The target is a DUF1508 domain-containing protein from an Oscillospiraceae bacterium, or possibly one domain of it. The site is a patch of beta strands and adjoining loops, and the binder is a nanobody, numbered sequentially along its chain. Nothing here is measured in a lab: all structures and outcomes are computational predictions.

Target sequence: MGQFIITRTEKGTQFTLRSDKAQKIAVSKSYAHLDACKKSICSLVYYAPIVPVVDATAGQRGANPKLEIWGGKDGYCYTMKAPNGKGVIEGGPFDSKKACLRAIAMLRTAVRGATVVMAQPGQVKPLRLGKLVQDQSGPPA

Starting nanobody: QVQLQESGGGLVQAGGSLRLSCAVSGITSSKYIVYWYRQAPGKQRELVAIIGSGGSTSYADSAKGRFTISRDNTKNTVYLQMDNLKPEDTAVYYCNAHDGFDEYWGQGTQVTVSS

Modelled complex:
């Protein structure tokens, strides 16, 4: 089980996902508002366990939502894309496609039962993940 | 706002050469990867070449030895030099840029190789 850490930056609000061993798994883009950041966590939790992997480096194409492998010899990355085609998180770079695929498997496991916390200077304050997840009545956008 | 504009397509005889350009604007990160794809009528879009932000390159088997991808970061432009063109290279060529979270497509440029 992993942990989502929400932080404020100069560019807005973003989250990172860490494993139960505090290993950084993935990072989100920056969001203008906390609400958008929370909705993106819900989207990741819902879709990451169930969407197909599509390898763009091999010329594969597929519908959103998906986990897309991209990059090349400089490093393989993955991005989870929401149904609207927007990237939610990025993982990598990895030295090989195998390492990228293992990281995707770790992502799918880590989101299950993950906690959500808000980072503060010198302290981390929990959020109620159940409220975020349980308020979704269907697939998130 | 991000825009990708392809140019350099046209009609060329077999054995000839073309250089395609993909002008990239509106990406604020220096860390973007560019792909060239092509799509022939009735076929799926296929990968042709990749150039990473550090300049490393990769090619599909159909392009190796004939096509060269390069980038000029001062002009934010990526090139696809296509030599020894064959009729089977006839397609719409698309550039695609990936900045980690989003990808962007150009409109495409037609390449037609006649016998």
């Amino acid at each position: 089980m992993g942990q989502f850490i929400i932080t404020r930056t100069e560019k807005g609000t973003q989250f990172t996902l860490r494993s139960d061993k505090a290993q950084k798994i993935a990072v989100s883009k920056s969001y203008a508002h906390l609400d958008a950041c929370k909705k993106s966590i819900c989207s990741l939790v819902y879709y990451a366990p169930i969407v197909p992997v599509v390898d763009a480096t091999a010329g594969q194409r597929g519908a959103n939502p998906k986990l897309e492998i991209w990059g090349g010899k400089d490093g393989y990355c993955y991005t989870m894309k929401a149904p609207n085609g927007k990237g939610v998180i990025e993982g990598g770079p990895f030295d090989s496609k195998k390492a990228c695929l293992r990281a995707i498997a770790m992502l799918r496991t880590a989101v299950r039962g993950a906690t959500v916390v808000m980072a503060q200077p010198g302290q981390v304050k929990p959020l109620r993940l159940g409220k975020l997840v349980q308020d979704q009545s269907g697939p998130p956008a | 706002q991000v825009q990708l504009q392809e140019s350099g397509g046209g009609l060329v005889q077999a054995g000839g050469s073309l250089r395609l350009s993909c002008a990239v604007s509106g990406i604020t990160s220096s860390k973007y990867i560019v792909y060239w794809y092509r799509q022939a009528p009735g076929k799926q879009r296929e990968l042709v070449a990749i150039i990473g932000s550090g300049g490393s390159t990769s090619y599909a088997d159909s392009a190796k030895g004939r096509f060269t991808i390069s980038r000029d970061n001062t002009k934010n432009t990526v090139y696809l030099q296509m030599d020894n063109l064959k009729p089977e290279d006839t397609a719409v060529y698309y550039c695609n840029a990936h900045d980690g979270f989003d990808e962007y497509w150009g409109q495409g440029t037609q390449v037609t190789v006649s016998s």

Each mutant is compared with the baseline, the best design up to that point.

## Y35R, G52D, G54D and G100E

Does a mutant combining Y35R, G52D, G54D and G100E bind more tightly or more loosely? Far more loosely, the prediction says, with no reliable pose. In the baseline, the binder's Y35 hydrogen-bonds to the backbone of target G71, G52 and G54 graze target D74, and the G100 backbone bonds to target T79. The new acids may be repelled by target D74 and E90, but no single substitution can be blamed.

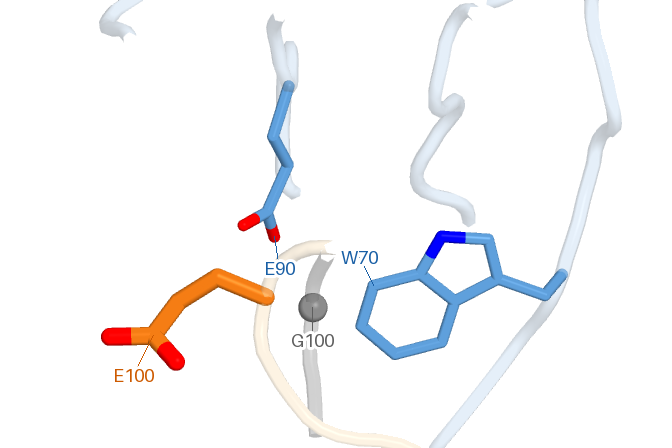
G100E beside target W70 and E90, with the old side chain gray, the new one orange and target residues blue. These views use one predicted model apiece and draw its polar contacts as dashes; a bond that most other predictions lack is treated as absent in the text.

## H98R

Is H98R, in CDR3, a downgrade? No, it is predicted to be a lateral move, and the baseline stands. Both side chains pack against target W70. Arginine adds a salt bridge to target E68, which brings no evident benefit.

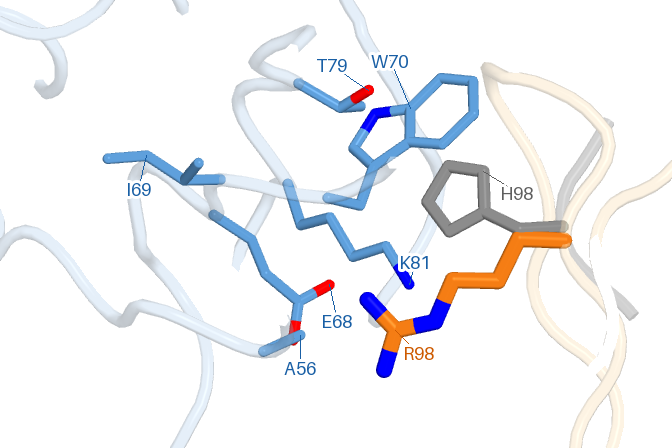
H98R with target E68, W70 and K81.

## I33Y

Does I33Y, in CDR1, sacrifice binding strength? No, predicted strength improves, and this mutant becomes the baseline. Isoleucine packs against target W70 and G71, while tyrosine also reaches G72. Glycines leave the loop backbone exposed, and a broad, flat ring probably covers it better.

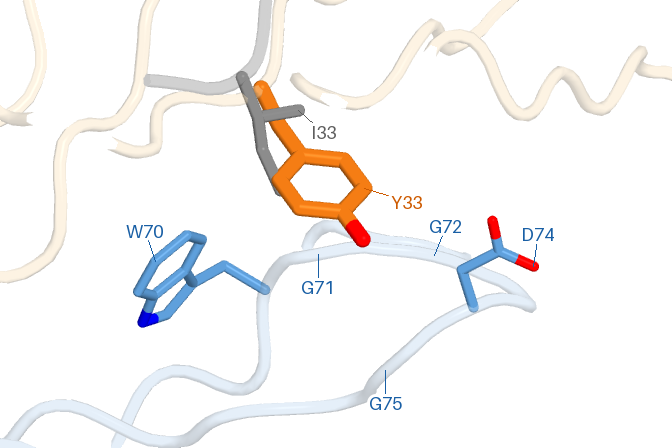
I33Y with target W70, G71 and G72.

## F101K

What does F101K, in CDR3, do to binding? It impairs it in the model. Phenylalanine packs against target S28, K29 and G87 through E90, and its backbone hydrogen-bonds to that of G87. Lysine only brushes target K81, G85 and G87. The binder's Y33, Y37 and R45 gain contacts elsewhere, apparently too little to replace the ring.

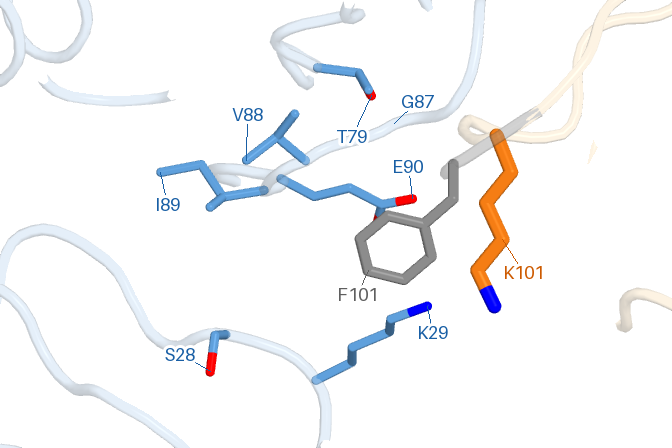
F101K with target S28, K29 and G87 through E90.

## Y35F

Is binding tighter or looser with Y35F, in CDR1? It is predicted to be much looser, and no trustworthy pose emerges. The substitution removes only a hydroxyl, so that group's hydrogen bond to the backbone of target G71 appears to be an anchor.

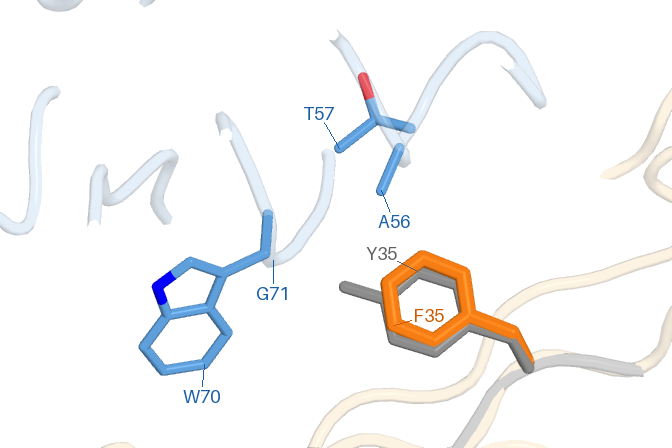
Y35F laid onto the earlier design's pose, with target W70 and G71.

## K31E

Should K31E, in CDR1, count as a step down? Yes, a large one by prediction, leaving the pose uncertain. In the baseline, the binder's K31 forms a salt bridge with target E90. Reversing the charge likely turns that attraction into repulsion.

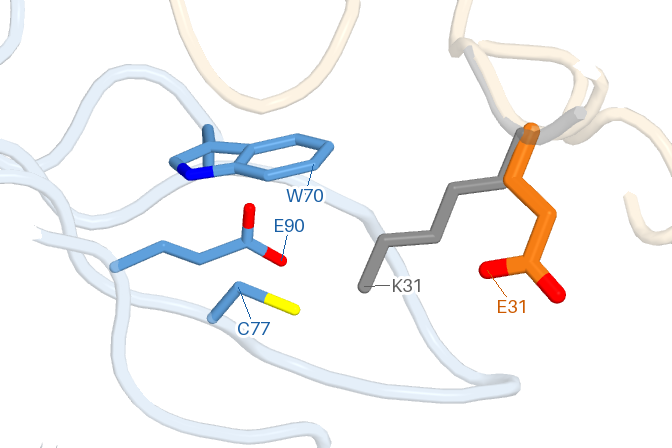
K31E laid onto the earlier design's pose, with target W70, C77 and E90.

## G100F

Does G100F, in CDR3, cost binding strength? Yes, the computed strength falls. The backbone hydrogen bond to target T79 survives, and the ring adds packing against target W70, C77 and E90. More contact does not guarantee improvement: a nonpolar ring may shield E90 from water while offering its charge no partner.

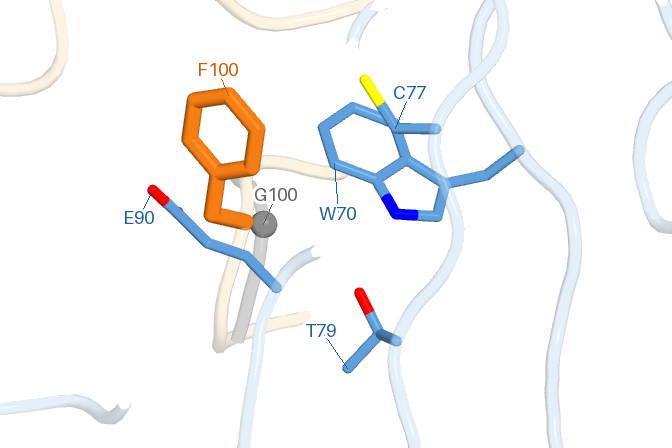
G100F with target W70, C77, T79 and E90.

## Y33L

How does Y33L affect binding? The model has it severely impaired. Leucine keeps the packing against target W70 and G71 but misses G72, and the binder's S56 stops packing against target D74. Tyrosine now outperforms both isoleucine and leucine, suggesting that shape and reach matter beyond simple hydrophobicity.

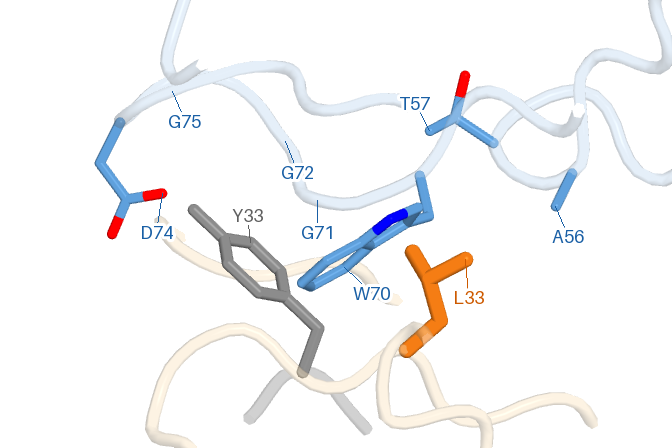
Y33L with target W70, G71, G72 and D74.

## G100H

Does G100H tighten or loosen binding? It is predicted to tighten it, and joins I33Y in the baseline. Histidine retains glycine's backbone bond to target T79 while packing against and hydrogen-bonding to target E90. The binder's H98 also gains a hydrogen bond to target K81. Unlike phenylalanine, this ring can partner the carboxylate, which plausibly explains the difference.

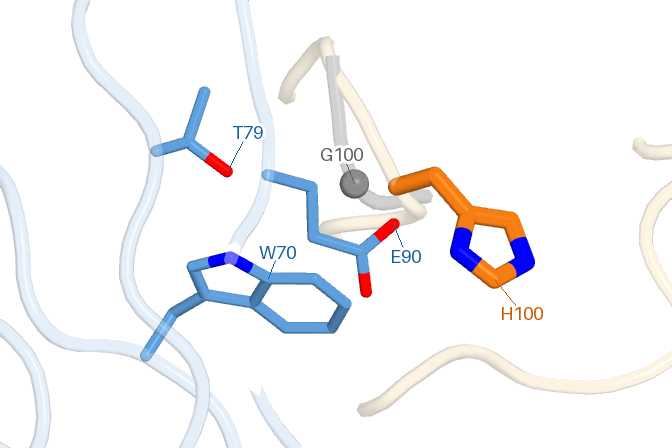
G100H with target W70, T79 and E90.

## F101V

Is F101V a downgrade? Yes, the predicted drop is steep, and no dependable pose is found. Valine is hydrophobic but short, and probably cannot span the surface between target S28 and I89 that phenylalanine covers.

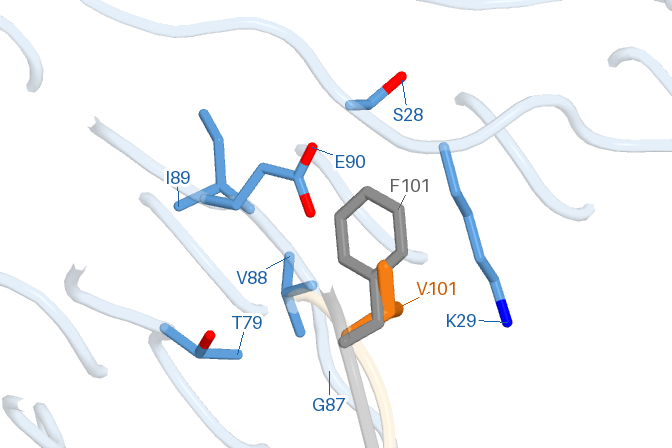
F101V with target S28, K29 and G87 through E90.

## H98R alongside Y33 and H100

Does H98R give up strength in this background? No, predicted strength is preserved, and the baseline is unchanged. Histidine hydrogen-bonds to target E68 and K81. Arginine keeps the packing on target W70 and forms a salt bridge with E68, but lies near the positive target residues R61 and K81. The binder's Y33 also loses a hydrogen bond to target D74, so gains and losses may cancel.

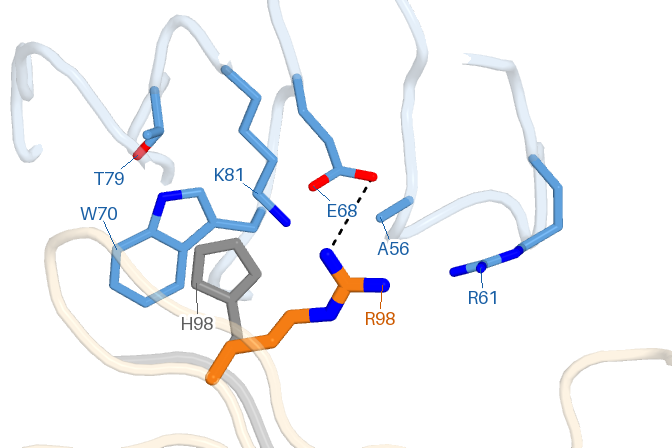
H98R with target R61, E68, W70 and K81.

## Y33R, Y35K, D99Y and F101N

What comes of combining Y33R, Y35K, D99Y and F101N? Modelled binding is greatly impaired, and the nanobody adopts a different pose. Its residue 33 leaves the target's W70 region for E90 and P93, and K35 finds no steady partner. Residue 99 moves from grazing target W70 to bonding with D95, while N101 packs against target I25 and F94. These new contacts seem a poor exchange, though the individual effects cannot be separated.

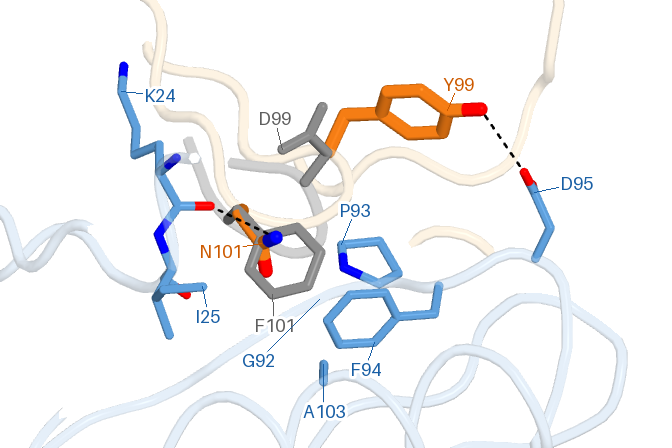
F101N and D99Y with target I25, F94 and D95, the old binder laid onto the new pose.

## F101I

Does the F101I mutant hold the target more or less tightly? Much less tightly, by prediction, and it cannot be placed with confidence. Isoleucine is larger than valine, yet its branched shape presumably still cannot reproduce the flat ring's packing against target S28, K29 and G87 through E90.

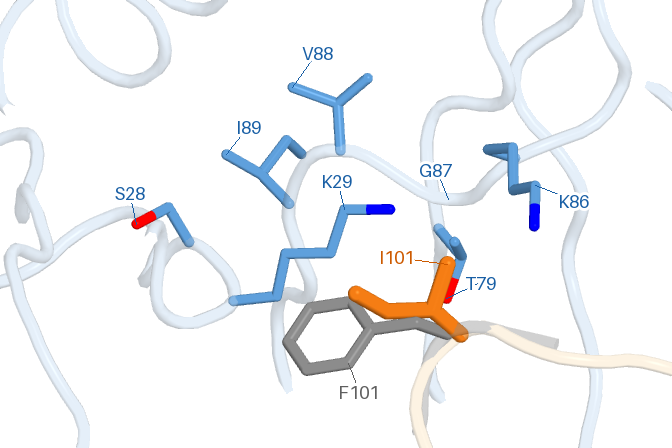
F101I laid onto the earlier design's pose, with target S28, K29, V88 and I89.

## F101H

Is F101H a step backward? Yes, a major one in the model, again without a reliable pose. Histidine is flat and aromatic, but smaller and more polar than phenylalanine. The patch around target V88 and I89 seems to need size and hydrophobicity as well as a ring.

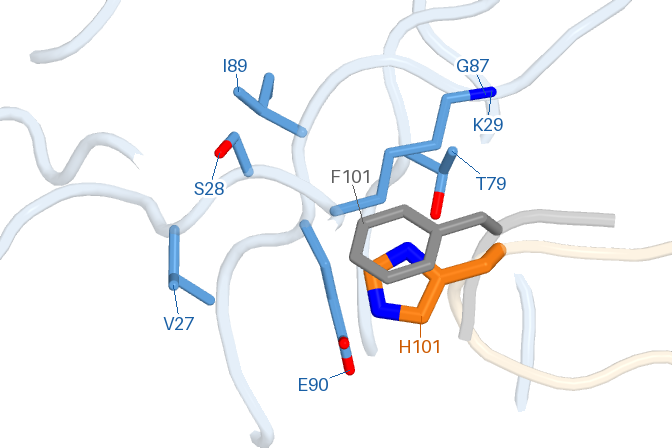
F101H laid onto the earlier design's pose, with target S28, K29, G87 and I89.

## G55S, S56G, S58E and H100R

Do G55S, S56G and S58E in CDR2, together with H100R, sacrifice strength? No, predicted strength rises, and all four enter the baseline. The binder's S55 brushes target D74, where glycine had no steady contact, and G56 bonds to D74 through its backbone, replacing serine's bond and packing. E58 packs against target G72 and K73 and bonds to the K73 backbone, whereas serine only grazed K73.

The binder's R100 keeps the backbone bond to target T79 and turns the hydrogen bond with E90 into a salt bridge. Its Y33 switches hydrogen-bond partner from target D74 to the G75 backbone. Any of these changes could contribute, and none is isolated.

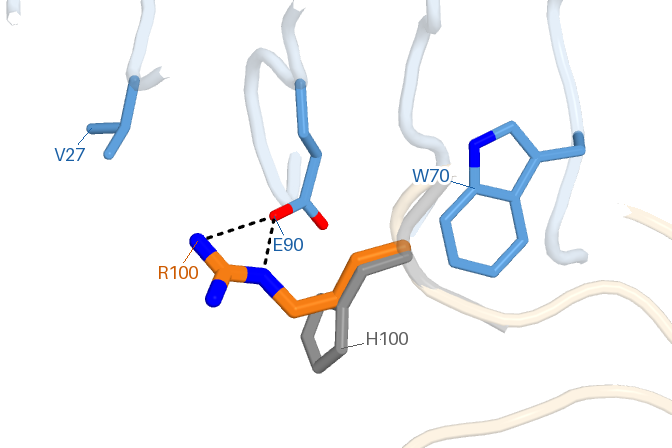
H100R with target V27, W70 and E90.

## D99L

What is the effect of D99L, in CDR3? Predicted binding is impaired. Both side chains only graze target W70, so direct contacts do not explain it. However, the binder's H98 loses its hydrogen bond to target K81, and its D102 loses one to the backbone of target G87. Aspartate may help hold CDR3 in shape.

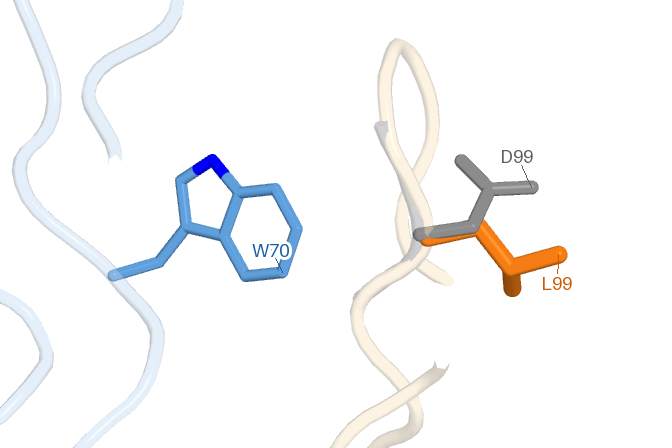
D99L beside target W70.

## Y35F with the altered CDR2

Is Y35F tighter or looser on this baseline? Far looser, as computed. The hydrogen bond to target G71 disappears, and the ring only skims target A56, W70 and G71. The binder's Y37 loses its packing on target R61, and a new bond from its G54 backbone to target D74 does not appear to compensate. The hydroxyl thus matters in both backgrounds.

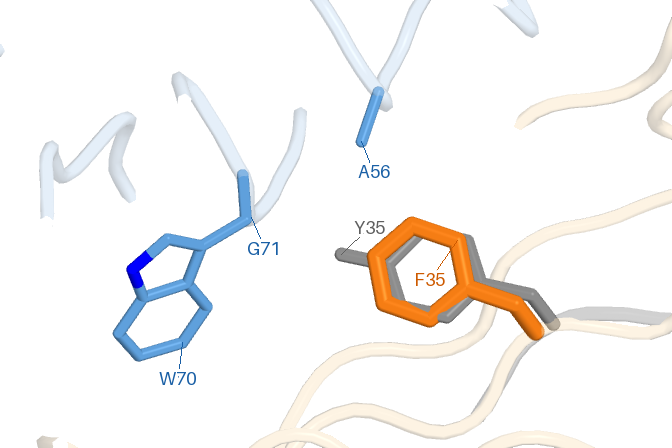
Y35F with target A56, W70 and G71.

## Y35W, S55Y, R100K and F101R

Do Y35W, S55Y, R100K and F101R together amount to a downgrade? Yes, a severe one is predicted, with no credible pose. The mutant removes the binder's hydroxyl bond to target G71 and its phenyl ring at 101, adds bulk near target D74, and changes the cation facing target E90. Earlier mutants make positions 35 and 101 the likeliest causes, but this one cannot apportion the loss.

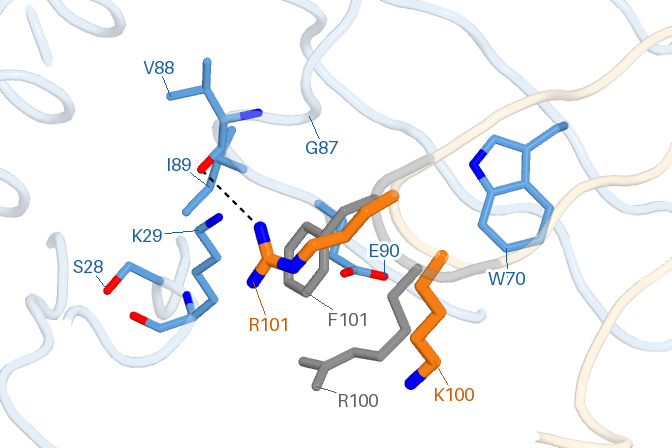
F101R and R100K with target S28, K29, W70 and G87 through E90.

## What this target wants

The best design carries I33Y, G55S, S56G, S58E and G100R. It is predicted to bind far better than the starting nanobody, with a confidently modelled interface.

Final nanobody: QVQLQESGGGLVQAGGSLRLSCAVSGITSSKYYVYWYRQAPGKQRELVAIIGSGSGTEYADSAKGRFTISRDNTKNTVYLQMDNLKPEDTAVYYCNAHDRFDEYWGQGTQVTVSS

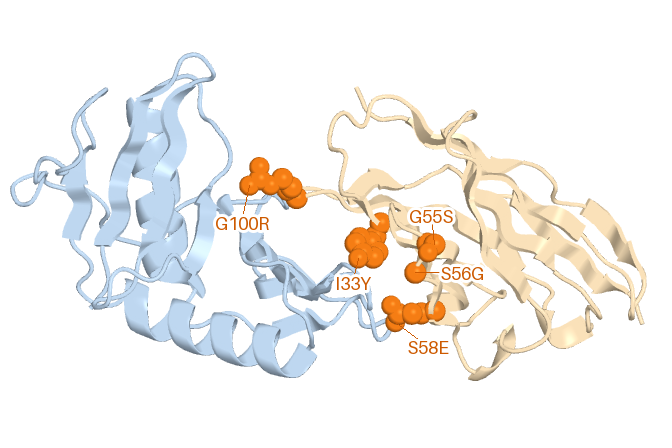
The final complex, with the target pale blue, the binder pale orange and side chains that differ from the start as orange spheres.

The predictions favor aromatic residues at three binder positions, each with its own job. Phenylalanine at 101 covers target S28, K29 and G87 through E90. Tyrosine at 35 offers its hydroxyl to the backbone of target G71, and tyrosine at 33 lies along target W70 through G72.

Facing target E90, they favor lysine at 31 and a hydrogen-bond donor at 100, either histidine or, as part of a combined change, arginine. That same combination puts G56 and E58 of CDR2 against the target's G72 to D74 loop. Position 98 accepts histidine or arginine against target W70, and aspartate is preferred to leucine at 99 despite little direct contact.

The predictions argue against smaller, polar or charged replacements at 101, removing the hydroxyl at 35, aliphatic side chains at 33, and an acid at 31 or a nonpolar ring at 100 next to target E90.